# Fitting an antibody to the helix and strands of TusA

A protein surface that mixes charged, polar and greasy groups poses a difficult chemical problem: a binder must cover the hydrocarbon while replacing the water it strips from everything else. The sulfurtransferase TusA from Hyphomicrobiales offers such a surface, spread over a helix, strands and loops. Our binder is an antibody Fv. All structures and binding effects here come from computation, not measurement.

Target sequence: MTDAPPVLDLSGLKCPLPVLRTRKALRGLEPGAQLTVLCTDPVSVIDIPHLVTQEGDRLVSQGRDEGVFRFTIEKGGA

Starting Fv: VH: QVQLVQSGGGVVQPGRSLKLSCLASGYTFTDDPMNWVKQRPGRGLEWIGRINPKYLVIHYNQDFKDRFTISRDKSKNTLYLQMNSLRPEDTAVYYCAREDDDGLVDWGQGTLVTVSS VL: DIQMTQSPSTLSASVGDRVTITCKASENIDDDVSWYQQKPGKAPKLLIYGASTLQTGVPSRFSGSGSGTDFTLTISSLQPDDFATYYCGQGLLIPYTFGQGTKVEVK

Modelled complex:
């Protein structure tokens, strides 16, 4: 059985909370696991990809729909 | 100061529908996500779903996704749970709860729904 | 989905006892655990969030600890008002999940 990636819904939260919450969630993941993050703060378009790079993880995809930004992140190996 | 006042429950026959309401006051309604939680008699808490009232980002527990719909009316500061095709196992108390960074910080008083066969 | 497993399911205790309830998450959730108290006929009430931070108005005899997957709620000296059912819950990842509950009852 295959589970969809867990979702971290940060809609409505503003800087710095989206980065802080995303970092928290990423550090709880096993290498290779994926996480979907939803944001509405426009700063997140810059901050989330930057965080992903800082953590050594991979940004699998990103998108936008009606003011909601979506990021799919894969946890890198330590 | 925050209050969540629930209404809309009652006794219904299987296969019928009900719409539950949760009236919010004491804070800016669109600032915080809202959740619905089910509790069957003598049982634990079961999360139904969550809505961000500003952005209409809605998530459901898969067990309820096909029959239950969460919505809101910003002008009335009211959260709704539309329950369709009701079954005897839907007999429960239904809570609305306001979410902030700390968790589910404010809860409504609960609404009893009884589905009698 | 993250499963939250509480133990024990039922706990018999006397006023003055130290009570410990545990909650285990199926995945690392860091400290994103909340504890709720519920009395019969009442809505749940948030006691502790972030695994260890007391909500405003909660007596200091309540404490929480843990991180990762293992979490503990402790009542240092049980009072008559503390006989209730306790739930842990995680609200980090969708779907949100609760433990099955621990009923603390009179011995």
């Amino acid at each position: 059985m295959t589970d969809a990636p867990p979702v971290l819904d940060l809609s409505g939260l503003k800087c710095p909370l989206p980065v802080l919450r995303t970092r928290k969630a990423l550090r709880g993941l096993e290498p290779g696991a994926q996480l979907t993050v939803l944001c509405t703060d426009p700063v997140s378009v810059i901050d989330i990809p930057h965080l992903v790079t800082q953590e050594g993880d991979r940004l699998v995809s990103q998108g936008r729909d009606e003011g909601v930004f979506r990021f799919t992140i894969e946890k890198g190996g330590a | 100061q925050v209050q969540l006042v629930q209404s809309g429950g009652g006794v219904v026959q299987p296969g019928r529908s009900l719409k539950l309401s949760c009236l919010a006051s004491g804070y800016t309604f669109t600032d915080d996500p809202m959740n619905w939680v089910k509790q069957r008699p003598g049982r634990g808490l079961e999360w139904i779903g969550r809505i961000n009232p500003k952005y209409l980002v809605i998530h459901y527990n898969q067990d309820f996704k096909d029959r239950f719909t969460i919505s809101r009316d910003k002008s009335k500061n009211t959260l709704y749970l539309q329950m369709n095709s009701l079954r005897p196992e839907d007999t429960a108390v239904y809570y609305c709860a306001r979410e902030d960074d700390d968790g589910l910080v404010d809860w409504g008083q609960g609404t009893l729904v009884t589905v009698s066969s | 989905d993250i499963q939250m497993t509480q133990s024990p399911s039922t706990l018999s205790a006397s006023v003055g006892d130290r009570v410990t309830i545990t909650c285990k998450a199926s995945e690392n959730i860091d400290d994103d655990v909340s504890w709720y108290q519920q009395k019969p006929g009442k809505a749940p009430k948030l006691l502790i969030y972030g695994a260890s931070t007391l909500q405003t108005g909660v007596p200091s005899r309540f404490s929480g600890s843990g991180s990762g997957t293992d979490f503990t709620l402790t009542i240092s000296s049980l009072q008559p008002d503390d006989f209730a059912t306790y739930y842990c819950g995680q609200g980090l990842l969708i779907p949100y999940t609760f433990g099955q509950g621990t009923k603390v009852e009179v011995k």

Numbering runs sequentially along each chain. Antibody residues are marked heavy-chain or light-chain, and unmarked residues belong to TusA.

In the starting model, CDR-H2 lies over the stretch from Asp9 to Gly12, CDR-L1 faces helix residues Lys24 and Gly28, and CDR-L3 runs beside Pro6, Val7 and Leu8. Each mutant is built from the running best and compared with it.

## The light-chain loops and the tip of CDR-H2

In the mutant combining heavy-chain Y55F with light-chain D32F and L93Y, the predicted interaction with the target is weakened. Light-chain Phe32 lies against Arg21 and Lys24 but cannot form the aspartate's salt bridge to Lys24. Light-chain Tyr93 trades Leu8 for Ala25 and Leu35, and heavy-chain Phe55 loses Ser11. The new aromatic contacts apparently do not repay these losses.

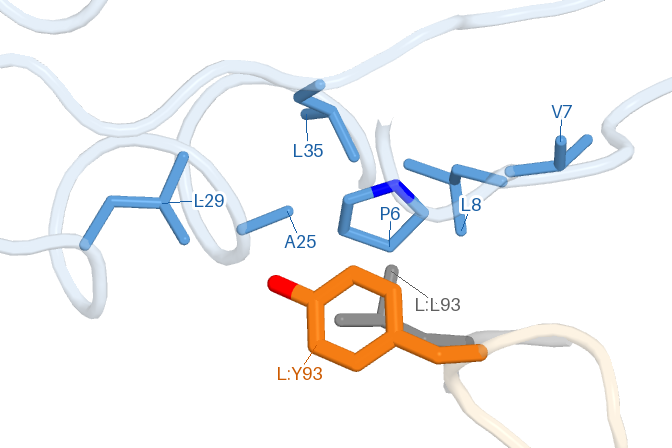
Light-chain L93Y near Pro6, Leu8, Ala25 and Leu35, with the old side chain gray, the new one orange and target residues blue. Throughout, dashed lines are the polar contacts of just the one model drawn; the text counts only contacts that most of the models share.

Applied to the running best, light-chain N28S and D31W are predicted to strongly disfavor binding. The complex cannot be modelled reliably, so we can only ask what is removed: light-chain Asn28 rests against Gly28, and light-chain Asp31 pairs with Lys24. Replacing that carboxylate with a bulky, neutral indole is a plausible cause.

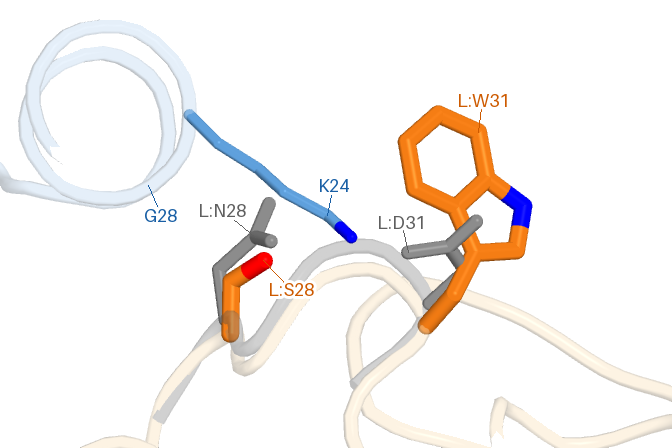
Light-chain D31W and N28S with Lys24 and Gly28.

The computed outcome of heavy-chain Y55F and V57F with light-chain I29V is a large loss of engagement. Again the placement is uncertain. In the running best, heavy-chain Tyr55 covers Ser11, Gly12 and Thr40, heavy-chain Val57 grazes Leu38 and Val68, and light-chain Ile29 makes no steady contact. A ring at heavy-chain 57 may be too large.

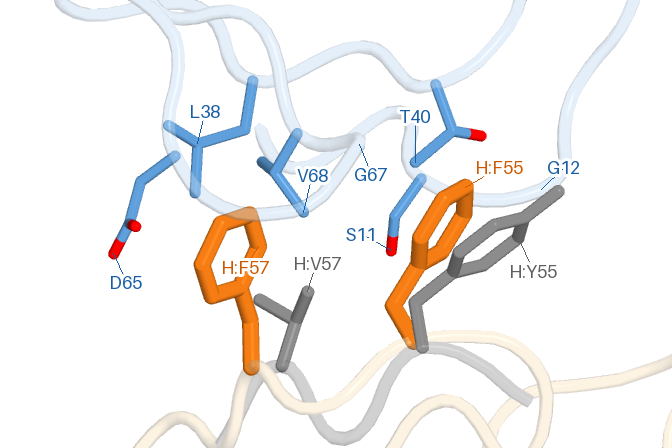
Heavy-chain V57F and Y55F, laid onto the earlier design's pose, near Ser11, Leu38, Thr40 and Val68.

With light-chain N28Q and G91R, the modelled interaction is weakened. Light-chain Gln28 keeps the Gly28 contact, but light-chain Arg91 brings positive charge close to Arg21, and the salt bridge from light-chain Asp32 to Lys24 disappears. Repulsion from the basic helix is a reasonable inference. The starting design remains the running best.

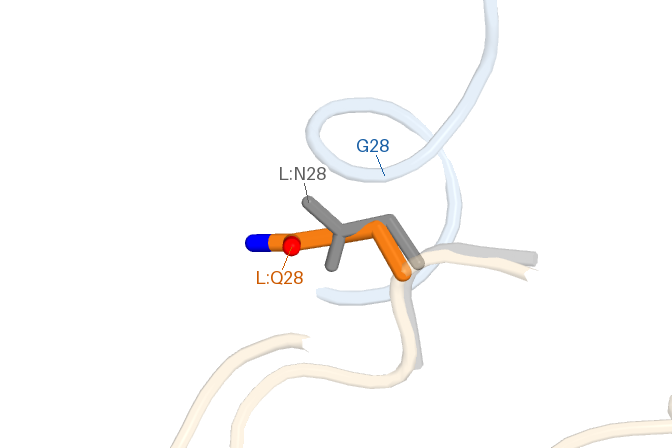
Light-chain N28Q beside Gly28.

## CDR-H2 and the strands

Heavy-chain N52H and V57L together are predicted to favor binding. Heavy-chain Leu57, one carbon longer than valine, settles against Leu38 and Val68, and light-chain Leu92 gains contact with Ala25. Heavy-chain His52 still touches Ser11 but gives up the asparagine's hydrogen bonds to it. Better hydrophobic contact may outweigh that cost, although the mutations are not tested separately. Both are carried forward.

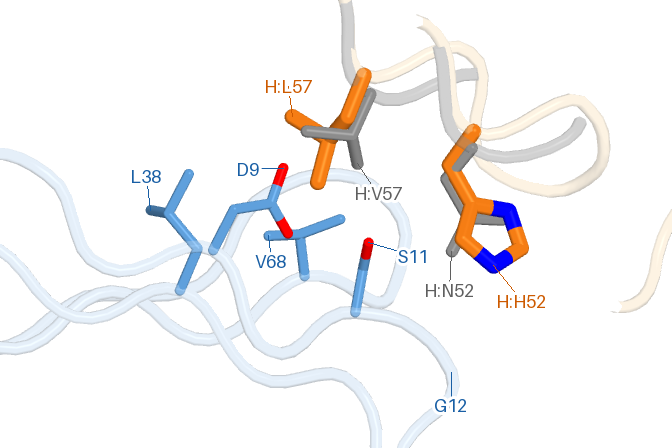
Heavy-chain V57L and N52H with Asp9, Ser11, Leu38 and Val68.

For heavy-chain Y55L, L57I and D101F, the predicted outcome is a large loss. Heavy-chain Leu55 keeps only Ser11 of the tyrosine's partners, and heavy-chain Ile57 holds Val68 but lets go of Leu38. Heavy-chain Phe101 gains contact with Leu17 and Arg21, while heavy-chain His52 slips off Ser11 and light-chain Leu92 off Ala25. The loosening of CDR-H2 probably matters more than the new ring.

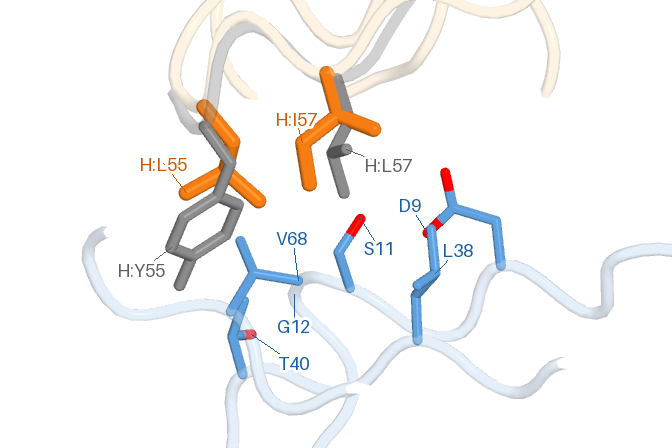
Heavy-chain L57I and Y55L with Ser11, Gly12, Leu38, Thr40 and Val68.

In the mutant carrying heavy-chain R50S and light-chain D31G, the computed interaction is greatly weakened. No dependable arrangement emerges. The mutations remove salt bridges on both sides of the site, heavy-chain Arg50 with Asp9 and light-chain Asp31 with Lys24. These pairs may help orient the Fv, but their separate contributions are unknown.

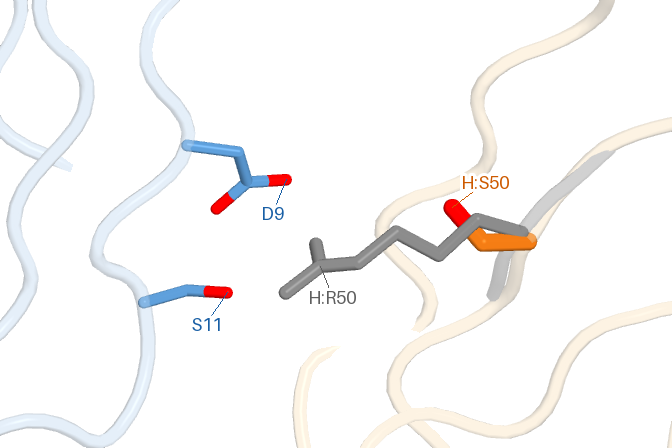
Heavy-chain R50S, laid onto the earlier design's pose, near Asp9 and Ser11.

## CDR-H3 and the light chain at the helix

Applied to the running best, heavy-chain D101H and light-chain L92G are expected to favor binding. Heavy-chain Asp101 only brushes the target, whereas histidine lies against Leu10 and Leu13, hydrogen-bonds to the Ser11 backbone, and uses its own backbone to bond with Arg21. Neighboring heavy-chain Asp102 gains a salt bridge to Arg21.

Light-chain Gly92 surrenders the leucine's close contacts with Leu8 and Ala25, and heavy-chain Leu57 shifts from Val68 toward Asp9. A polar ring seems to suit this boundary between leucines and backbone, though the glycine may also help by making room. Both mutations are kept.

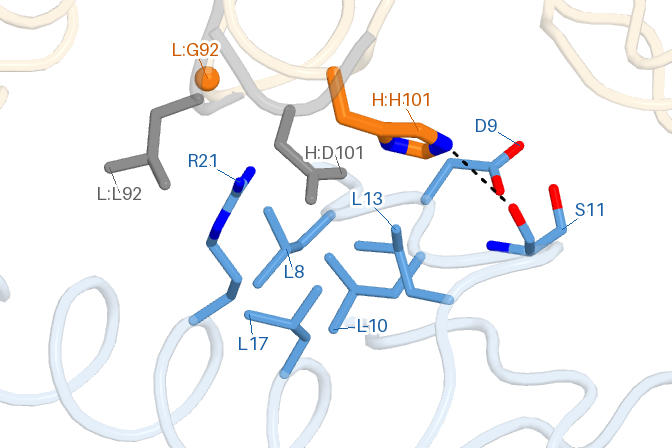
Heavy-chain D101H and light-chain L92G with Leu8, Leu10, Ser11, Leu13 and Arg21.

The predicted outcome of heavy-chain H52N with light-chain D30N and G91I is an improvement. Restoring heavy-chain Asn52 recovers the hydrogen bonds to the Ser11 side chain and backbone. Light-chain Asn30 can donate a hydrogen bond, unlike a charged aspartate, and makes one to the Lys24 backbone. Light-chain Asn28 gains another to the Gly28 backbone.

These gains plausibly offset heavy-chain His101 losing Leu10 and its Ser11 bond, and heavy-chain Leu57 losing Asp9. Light-chain Ile91 has no steady target contact, so its role is unexplained. All three mutations enter the running best.

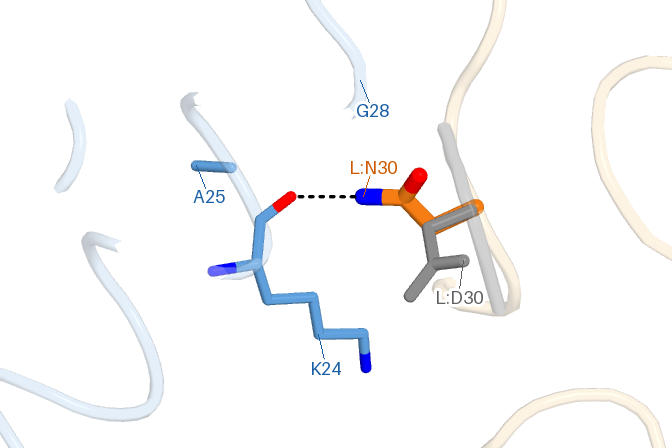
Light-chain D30N with Lys24, Ala25 and Gly28.

## The heavy-chain loops and CDR-L1

In the heavy-chain L57Y and H59R mutant, the predicted interaction is greatly weakened. Its position on the target is unresolved. The mutations replace the leucine against Leu38 and the histidine that hydrogen-bonds to Asp9. Arginine could in principle pair with Asp9, but heavy-chain Arg50 already does, and two larger side chains may crowd this area.

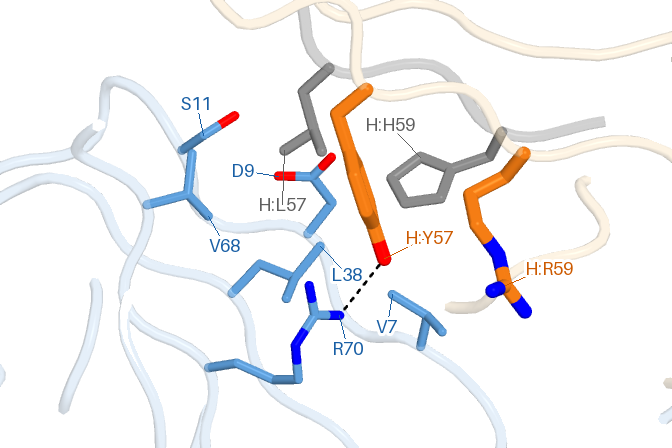
Heavy-chain L57Y and H59R with Asp9, Leu38, Val68 and Arg70.

Heavy-chain L57I and H101G with light-chain D32F are computed to disfavor binding. Heavy-chain Ile57 again touches Val68 rather than Leu38, heavy-chain Gly101 loses Leu13 and the Arg21 bond, and light-chain Phe32 exchanges a salt bridge for nonpolar contact with Lys24 and Ala25. Hydrogen bonds from heavy-chain Tyr55 to Thr40 and light-chain Asn28 to Gly28 also vanish, so the cost is probably shared.

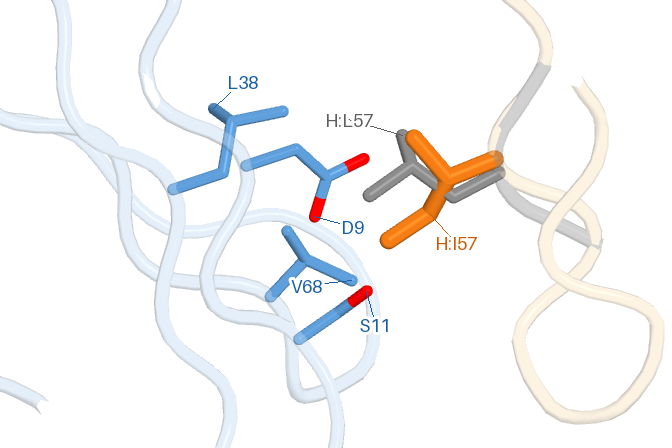
Heavy-chain L57I with Leu38 and Val68.

The modelled outcome of heavy-chain H101K and light-chain N30Y is a large loss. Heavy-chain Lys101 leaves Leu13 and only skims Arg21, whose salt bridge with heavy-chain Asp102 breaks. Added positive charge may again be unwelcome here. Light-chain Tyr30 touches Lys24 and Arg27, but the bonds from light-chain positions 28 and 30 to the helix backbone are gone.

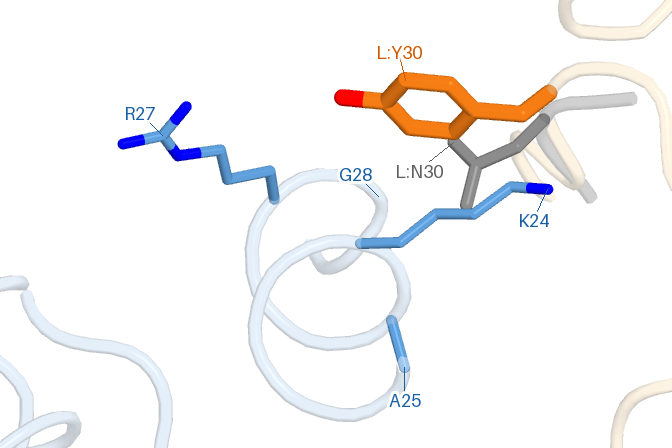
Light-chain N30Y with Lys24, Arg27 and Gly28.

With heavy-chain L57V and light-chain N30Y and D31P, the predicted interaction is much weaker. Heavy-chain Val57 contacts Val68 instead of Leu38, and heavy-chain Tyr55 loses its Thr40 bond. Light-chain Tyr30 touches Lys24 without bonding to its backbone, while light-chain Pro31 abandons the salt bridge. Simple contact seems a poor substitute for polar pairing around this lysine.

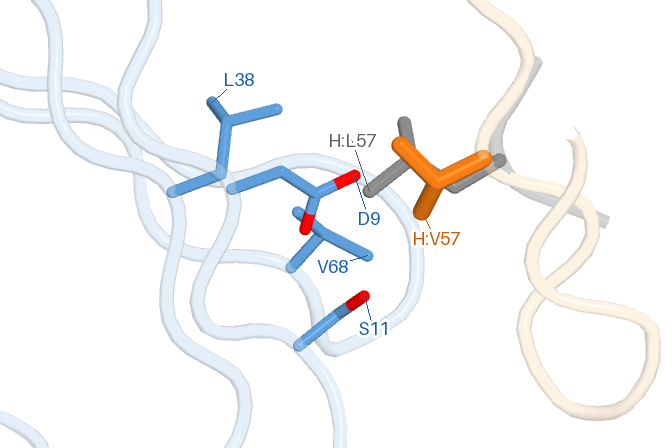
Heavy-chain L57V with Leu38 and Val68.

Applied to the running best, heavy-chain R50L and Y55L with light-chain G92T are predicted to strongly disfavor binding. No trustworthy model of the complex results. Leucine can supply neither the salt bridge to Asp9 nor the hydrogen bond to Thr40, which may explain the drop. Threonine also adds bulk where glycine sits close to Val7 and Leu8.

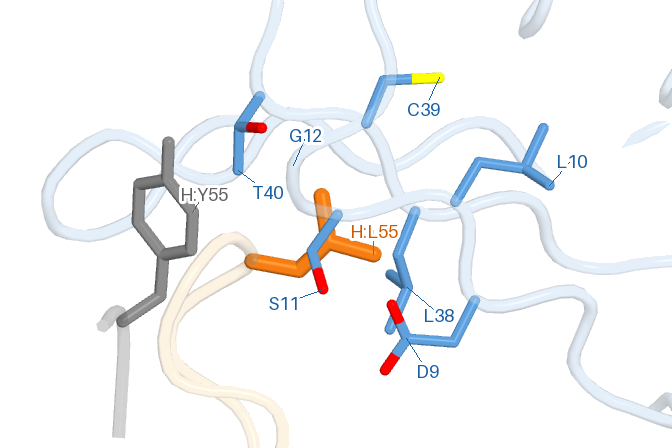
Heavy-chain Y55L, laid onto the earlier design's pose, near Ser11, Gly12 and Thr40.

The computed outcome of heavy-chain H101G and G103D with light-chain N30G is a large loss. Heavy-chain Gly101 keeps the backbone bond to Arg21 but cannot reach Leu13, and heavy-chain Asp103 finds no steady partner. Light-chain Gly30 leaves Lys24, and light-chain Asn28 loses its Gly28 bond. The glycines remove contacts and may also loosen both loops.

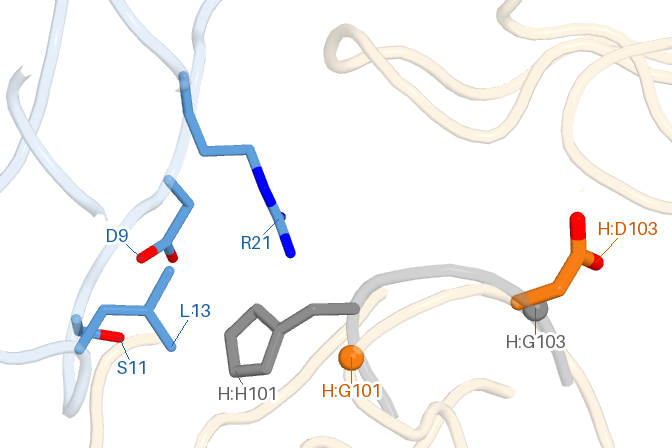
Heavy-chain H101G and G103D with Leu13 and Arg21.

## What the TusA surface asks of a binder

The best design overall carries heavy-chain V57L and D101H with light-chain D30N, G91I and L92G. Its predicted binding is far better than that of the start, and its interface is modelled with confidence.

Final Fv: VH: QVQLVQSGGGVVQPGRSLKLSCLASGYTFTDDPMNWVKQRPGRGLEWIGRINPKYLLIHYNQDFKDRFTISRDKSKNTLYLQMNSLRPEDTAVYYCAREDHDGLVDWGQGTLVTVSS VL: DIQMTQSPSTLSASVGDRVTITCKASENINDDVSWYQQKPGKAPKLLIYGASTLQTGVPSRFSGSGSGTDFTLTISSLQPDDFATYYCGQIGLIPYTFGQGTKVEVK

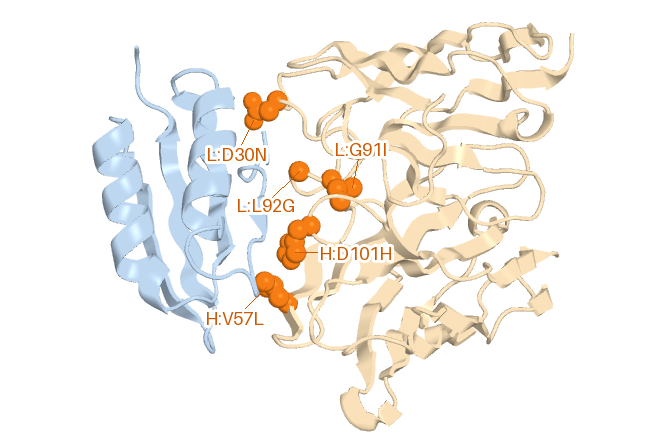
The whole final complex, with TusA pale blue, the Fv pale orange and side chains that differ from the start as orange spheres.

Because the mutations come in groups, preferences at single positions remain inferences. On the heavy chain, the predictions favor Arg50 and His59 as charged and polar partners for Asp9, with Asn52 and Tyr55 hydrogen-bonding to Ser11 and Thr40. Heavy-chain 57 suits a leucine that reaches Leu38. Heavy-chain His101 covers Leu13, while heavy-chain Asp102 pairs with Arg21.

On the light chain, they favor small amides at 28 and 30 for the helix backbone, and carboxylates at 31 and 32 for Lys24. Light-chain Leu93 and Ile94 provide nonpolar contact from Pro6 to Leu8, with the latter also bonding backbone to backbone with Val7.

The predictions argue against adding positive charge near Arg21, trading salt bridges or backbone hydrogen bonds for aromatic bulk, and placing rings or beta-branched side chains at heavy-chain 57.